# Designing a minibinder against a Streptomyces deaminase domain

The target is a CMP/dCMP-type deaminase domain-containing protein from Streptomyces.

Target sequence: MGILDVGGDQLPMISGPGGQSGLLKNLPGRIKANAEHVETHAAAFLRMNPGVRKAMLYIDYPTGACGACRSTLPDMLPEGAQLWVISPRKTEKFVGLPD

Starting binder: GPPLTAEEVRLAAELIRTMKRIMRRRMAGIRKLTRRNKRELRRLLREVRESGSDDEALLMAASMARRMLANS

The two are predicted to dock like this:
């Protein structure tokens, strides 16, 4: 589980196939290696809520975003949307690229 | 940025872990914070203040913890 902070609201992000990324048929940058991760669900949430331009994702994995998510988040995020992934050892900022 | 100290890593981990416990209770329909969770967040926030850290991740985690306390 991660916590997505969106404009002061805290939303749970639950890893697994039932998360937000499973609600989108064609999420750019979703691959088998990232599909069930909370980072991918956070990106899917932003795709479904385009008025939300930035969010902070809190995870307790010390090494931060997984490698698959780190390499694909710029493709998965809506263009110009900003996601900070906050972990005990680091903060990582991702900005969505054009589709 | 400069390397994180072991203290900063520990504080951030404990803050996030405590807030996750609170979020699990909210998912179960229990919105009131326990006395233990309030005490734990207050202790951690005091330690963050006393550390003098300017680490962005730690300060952002602390800010969310303060909001959870204020809304309790």
């Amino acid at each position: 589980m991660g916590i997505l902070d969106v404009g002061g609201d805290q939303l749970p992000m639950i890893s697994g196939p039932g998360g937000q990324s499973g609600l989108l048929k064609n999420l750019p940058g979703r691959i088998k290696a990232n599909a069930e991760h909370v980072e991918t669900h956070a990106a899917a949430f932003l795709r479904m809520n385009p008025g939300v331009r930035k969010a902070m994702l809190y995870i307790d994995y010390p090494t931060g975003a997984c490698g698959a998510c780190r390499s694909t988040l710029p493709d998965m995020l809506p263009e110009g949307a900003q996601l900070w992934v906050i972990s005990p050892r680091k903060t990582e900022k991702f900005v969505g690229l054009p589709d | 940025g400069p390397p994180l100290t072991a203290e900063e890593v520990r504080l951030a981990a404990e803050l996030i872990r405590t807030m996750k416990r609170i979020m699990r209770r909210r998912m179960a329909g229990i919105r009131k914070l326990t006395r233990r969770n309030k005490r734990e967040l207050r202790r951690l926030l005091r330690e963050v203040r006393e550390s003098g850290s300017d680490d962005e991740a730690l300060l952002m985690a602390a800010s969310m913890a303060r909001r959870m306390l204020a809304n309790s």

All structures and binding effects here are model predictions, and experiments might show something different.

## The central strands and the loop around target P88

The first variant changes M to Y at position 64, in binder helix 3, where the methionine lies against target I3, D5, Q10 and Y58. Predicted binding is far weaker, and the binder has no reliable placement. A rigid aromatic ring is probably too bulky for this spot. The start remains the working design.

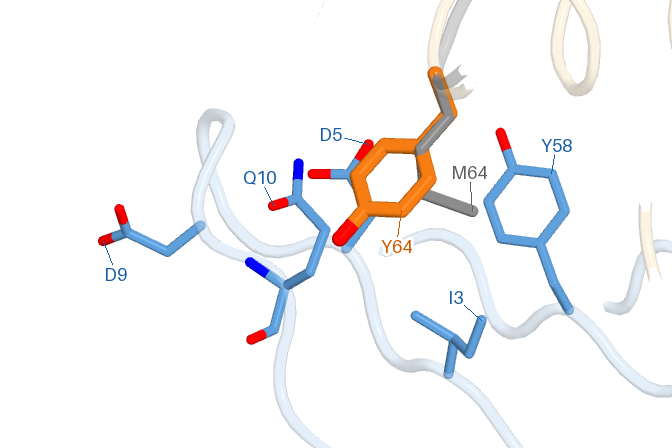
M to Y at position 64, overlaid on the earlier pose, with the old side chain gray, the new one orange and target I3, D5, D9, Q10 and Y58 blue. Each close-up shows one of several predicted models, with close polar atoms joined by dashes; the description keeps to bonds found in a majority of the models.

Next come M to Y at position 19, M to Y at position 60 and M to I at position 64. Binder M19 only grazes target I3, while M60, a turn from M64, rests on target M56, Y58 and I86. The variant ranks far worse, with no dependable pose. Stiffer side chains may fit the strands poorly, though no single edit can be blamed.

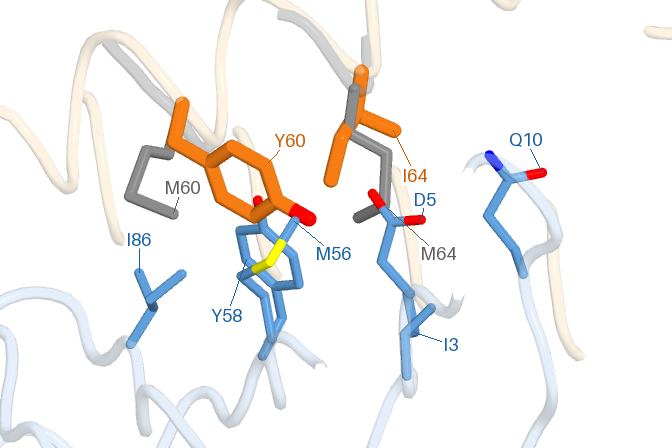
M to Y at position 60 and M to I at position 64, on the earlier pose, with target I3, D5, Q10, M56, Y58 and I86.

I to A at position 16 is paired with M to F at position 68. In helix 1, I16 sits against target I59, D60, S87 and P88, whereas M68 just brushes target Q10. The pair is predicted to bind far worse, and its placement is uncertain. Alanine plausibly leaves a gap, although the phenylalanine may also contribute.

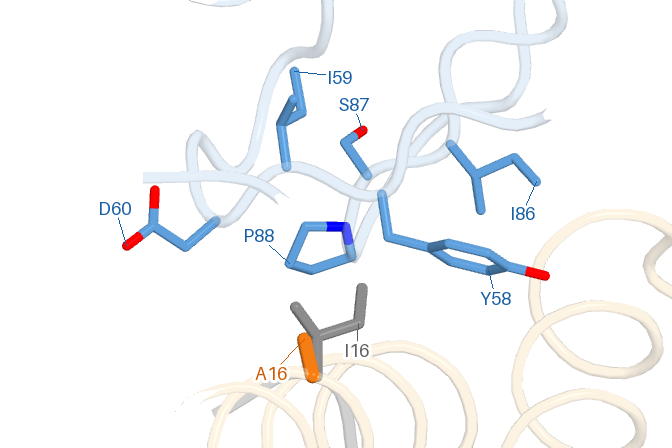
I to A at position 16, with target Y58, I59, D60, I86, S87 and P88.

Another variant combines M to K at position 19, K to V at position 20 and M to W at position 60. Besides the two methionines, this replaces a lysine that forms a salt bridge with target D60 and a hydrogen bond to the backbone of target M1. Predicted binding is greatly reduced, and no convincing complex emerges. Valine can make neither bond, which may be part of the cost.

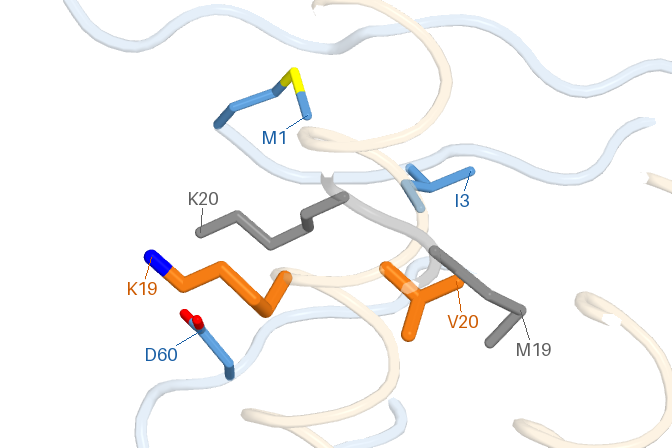
K to V at position 20 and M to K at position 19, on the earlier pose, with target M1, I3 and D60.

L to P at position 4 comes with S to A at position 63. Binder L4, in a loop, leans on target R89, and S63 in helix 3 has no consistent target contact. This variant ranks far better and becomes the working design. P4 still meets R89, A63 still lacks a steady partner, and binder E56 replaces the A57 backbone in bonding to target T91. These contacts hardly explain so large a gain. Alanine may stabilize the helix, or proline may stiffen the loop.

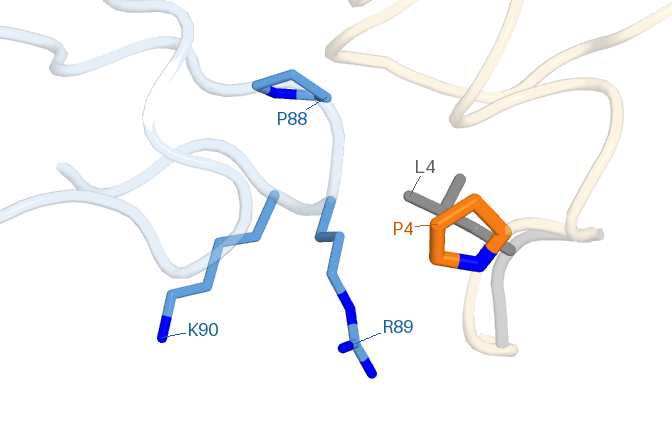
L to P at position 4, with target P88, R89 and K90.

On that background come A to I at position 13, K to H at position 20 and M to K at position 64. Binder A13 touches target P88, K20 pairs with target D60, and M64 covers the patch around target Y58. Predicted binding is much weaker, with no trustworthy pose. A weakened salt bridge, a partly buried charge or crowding at P88 could each be responsible.

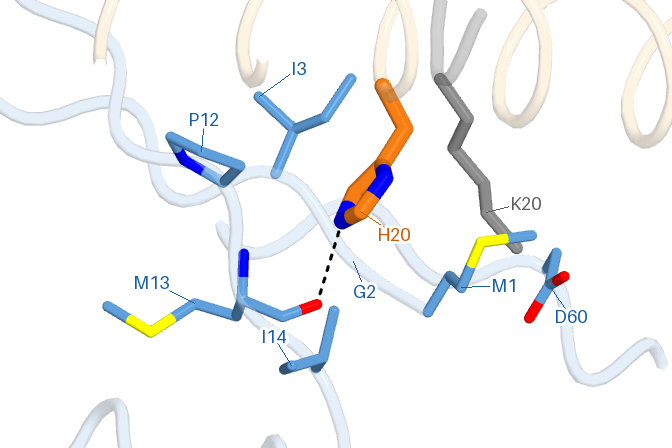
K to H at position 20, with target M1, I3, P12, I14 and D60.

## Contacts around target D5, Q10 and R89

The next edits are V to S at position 9, R to Q at position 26 and M to R at position 68. Binder V9 lies against target P88 and R89, R26 hydrogen-bonds to target Q10, and M68 skims target I3 and Q10. The variant ranks far worse and cannot be placed with confidence. It may loosen both ends of helix 1 at once.

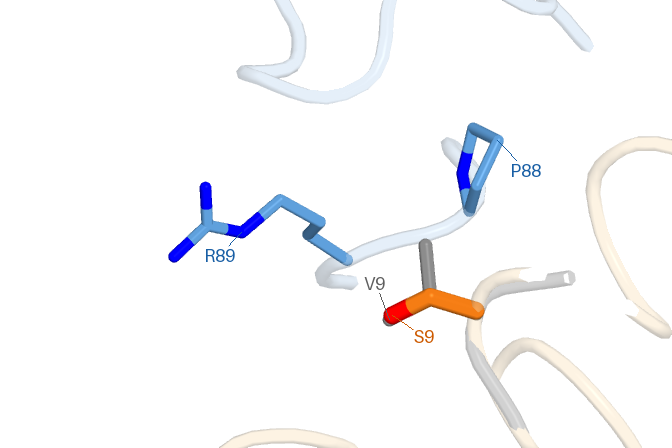
V to S at position 9, on the earlier pose, with target P88 and R89.

A single edit, R to I at position 67, replaces the helix 3 residue that forms a salt bridge with target D5. The binder is predicted to bind far worse, and its position becomes uncertain. Isoleucine offers the aspartate neither charge nor a hydrogen bond, so the ion pair is probably an important anchor.

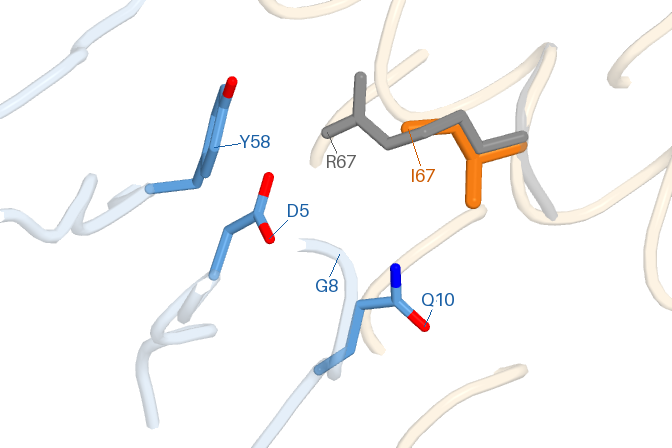
R to I at position 67, on the earlier pose, with target D5, G8, Q10 and Y58.

M to Q at position 23 alters a helix 1 residue nestled among target M1, I3, Q10, L11 and P12. Predicted binding is sharply reduced. Glutamine keeps M1, I3 and Q10 but loses L11 and P12, and helix 3 gives up its hydrogen bond to target T91 and some packing on target Y58. Although similar in length to methionine, a polar amide seems a poor match for this largely hydrophobic patch.

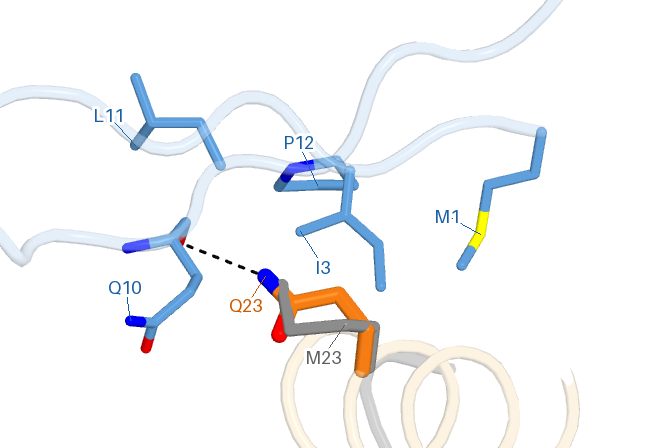
M to Q at position 23, with target M1, I3, Q10, L11 and P12.

M to L at position 64 returns to the methionine over target I3, D5, Q10 and Y58. This variant is predicted to bind better, and the edit is carried forward. Leucine touches just Q10 and Y58, and binder M60 stops packing against Y58, so added contact is not the explanation. Leucine may lose less freedom on binding than methionine, while avoiding tyrosine's bulk, lysine's charge and isoleucine's branch near the backbone.

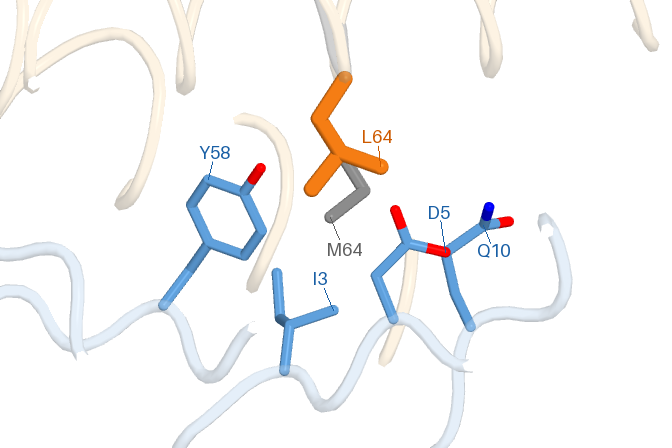
M to L at position 64, with target I3, D5, Q10 and Y58.

## Target D60 and the hairpin from W84 to T91

R to F at position 17 accompanies A to L at position 57. In the working design, R17 forms a salt bridge with target D60, and A57 in helix 3 touches target K90. Predicted binding is far weaker, with no reliable arrangement of the chains. Leucine may crowd the hairpin, but the lost charge could matter as well.

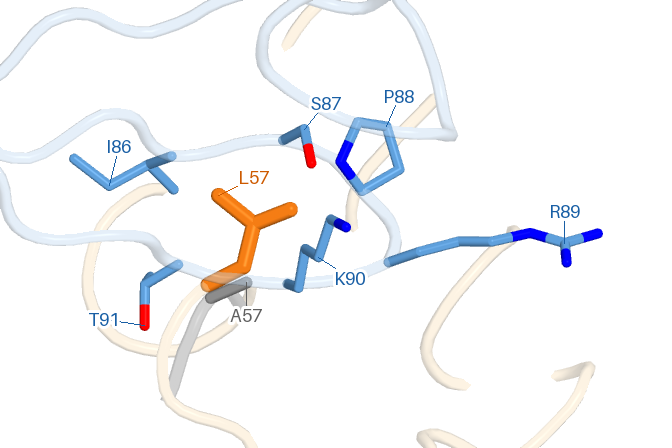
A to L at position 57, on the earlier pose, with target I86 through T91.

A to F at position 12 is tried with M to W at position 60. Binder A12 touches target P88, while M60 rests on target I86 and has a backbone hydrogen bond to target Y58. The variant ranks worse. Both rings find partners, F12 reaching target Y58 and I86 through P88, and W60 spreading over target M56, Y58, W84, I86 and T91. However, binder V9, A13 and I16 lose their contacts with target R89, P88 and I59, respectively, suggesting that the added bulk displaces helix 1.

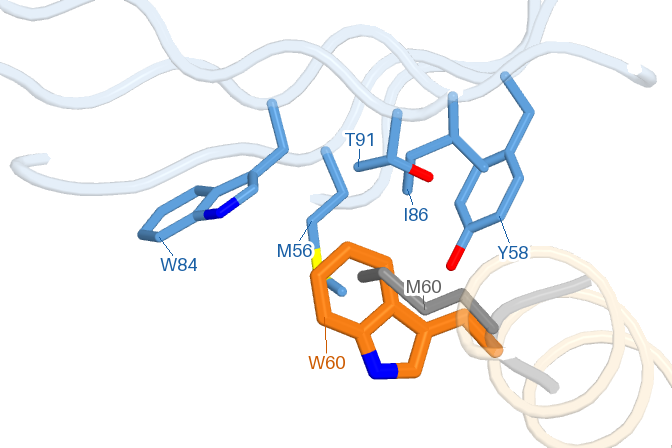
M to W at position 60, with target M56, Y58, W84, I86 and T91.

The next variant has R to I at position 17, K to R at position 20 and E to G at position 56. Both basic residues pair with target D60, and E56 hydrogen-bonds to target T91. Predicted binding is reduced. R20 keeps its salt bridge and bonds to the target M1 backbone, but no longer meets target I3, while I17 and G56 scarcely reach the target. Any of these losses could contribute.

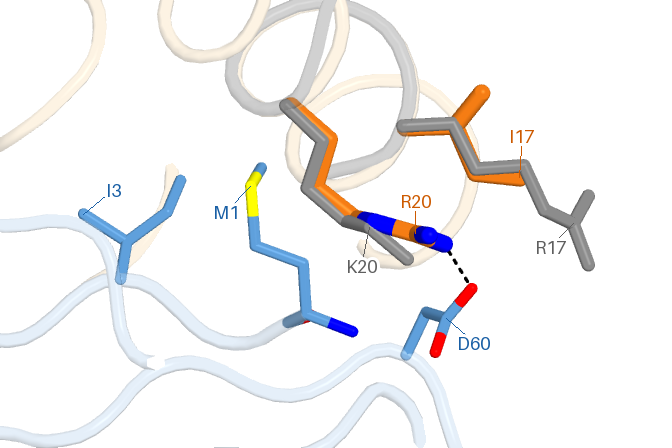
K to R at position 20 and R to I at position 17, with target M1, I3 and D60.

E to L at position 56 changes only the glutamate that lies against and bonds to target T91. Predicted binding is essentially unchanged, and the working design keeps E56. Leucine retains the packing without the hydrogen bond, and binder M23 loses touch with target M1. The bond to T91 therefore seems to add little.

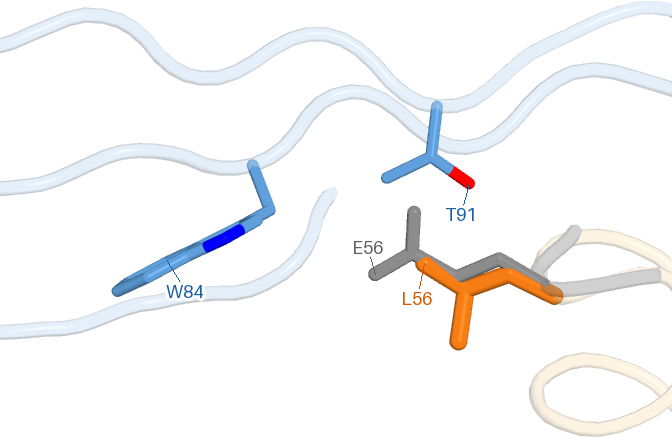
E to L at position 56, with target W84 and T91.

P to L at position 4, A to K at position 12 and A to G at position 57 replace residues touching target R89, P88 and K90, respectively. Predicted binding is improved, and all three enter the working design. L4 keeps the R89 contact. K12 lies along P88 and hydrogen-bonds to target T91 and the backbone of S87 and K90, while G57 only grazes the hairpin. Binder I16 shifts toward target Y58 and S87, and E56 bonds to target W84. Lysine's amino group suits backbone carbonyls, and glycine may give it room, but their contributions cannot be separated.

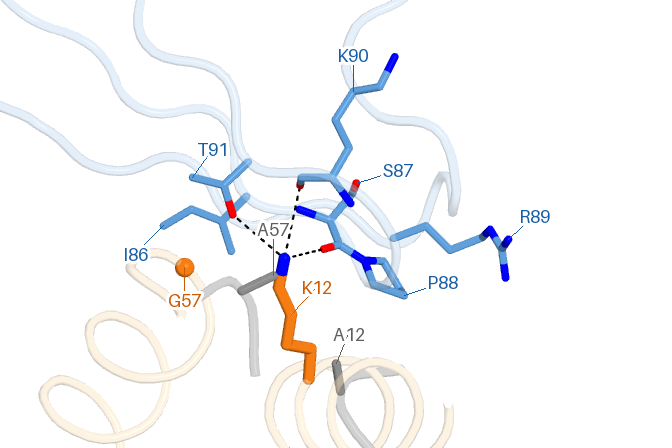
A to K at position 12 and A to G at position 57, with target I86 through T91.

## Target Q10 and the face beneath helix 3

R to F at position 26 replaces the helix 1 arginine that hydrogen-bonds to target Q10. The variant is predicted to bind worse. Phenylalanine finds no lasting contact, which suggests that this edge calls for a long hydrogen-bond donor.

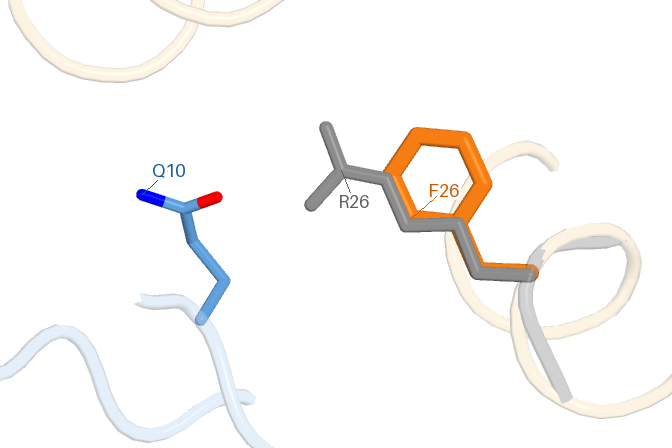
R to F at position 26, with target Q10.

G to S at position 57 adds a side chain where glycine lightly brushes target I86 and T91. It ranks far worse. Serine contacts both and bonds to T91, yet binder K12 loses its bond to target K90, E56 its bond to target W84, and M60 its packing on target M56. With K12 present, even a small side chain here appears to disturb its neighbors.

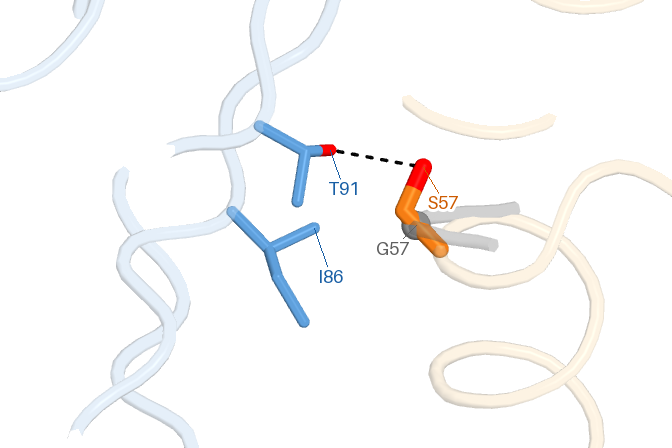
G to S at position 57, with target I86 and T91.

A to M at position 61 enlarges a helix 3 residue resting on target Y58. Predicted binding is weaker. Methionine also reaches target I86, but binder K12 and K20 lose their hydrogen bonds to the backbone of target K90 and M1, and I16 trades target S87 for D60. The longer side chain probably nudges the binder out of register.

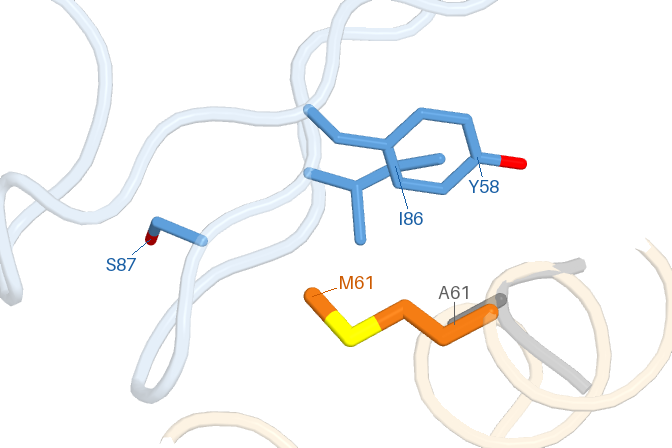
A to M at position 61, with target Y58, I86 and S87.

## The whole interface

The best design ranks far better than the start. It carries A to K at position 12, A to G at position 57, S to A at position 63 and M to L at position 64, with position 4 back at leucine.

Final binder: GPPLTAEEVRLKAELIRTMKRIMRRRMAGIRKLTRRNKRELRRLLREVRESGSDDEGLLMAAALARRMLANS

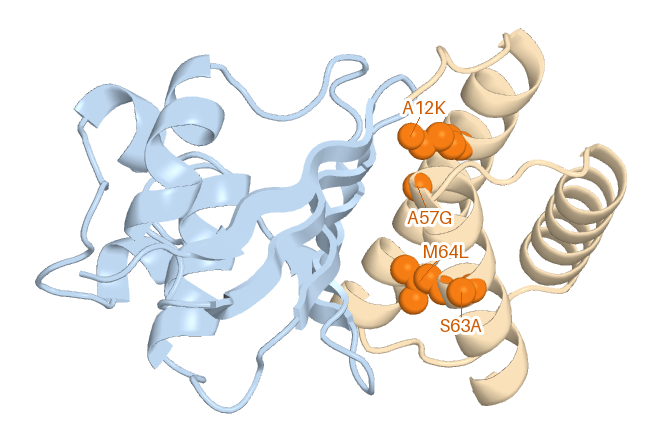
The final complex, with the target pale blue, the binder pale orange and side chains that differ from the start as orange spheres.

The predictions favor a hydrophobic center of moderately sized side chains: binder M23 on target I3, L11 and P12, L64 on target Q10 and Y58, and, on evidence from combined edits only, I16 and M60. Around it they favor long, basic side chains, most clearly R67 at target D5 and R26 at target Q10, with less direct support for K20 at target D60 and K12 at the hairpin backbone. Binder positions 57 and 61 do best small, as glycine and alanine, while position 56 tolerates leucine, at least before K12 and G57 are present.

They argue against an aromatic ring at binder position 64, a polar amide at 23, and hydrophobic replacements for the arginines at 26 and 67. They also disfavor extra bulk at 57 and 61, where new contacts come at the expense of existing ones.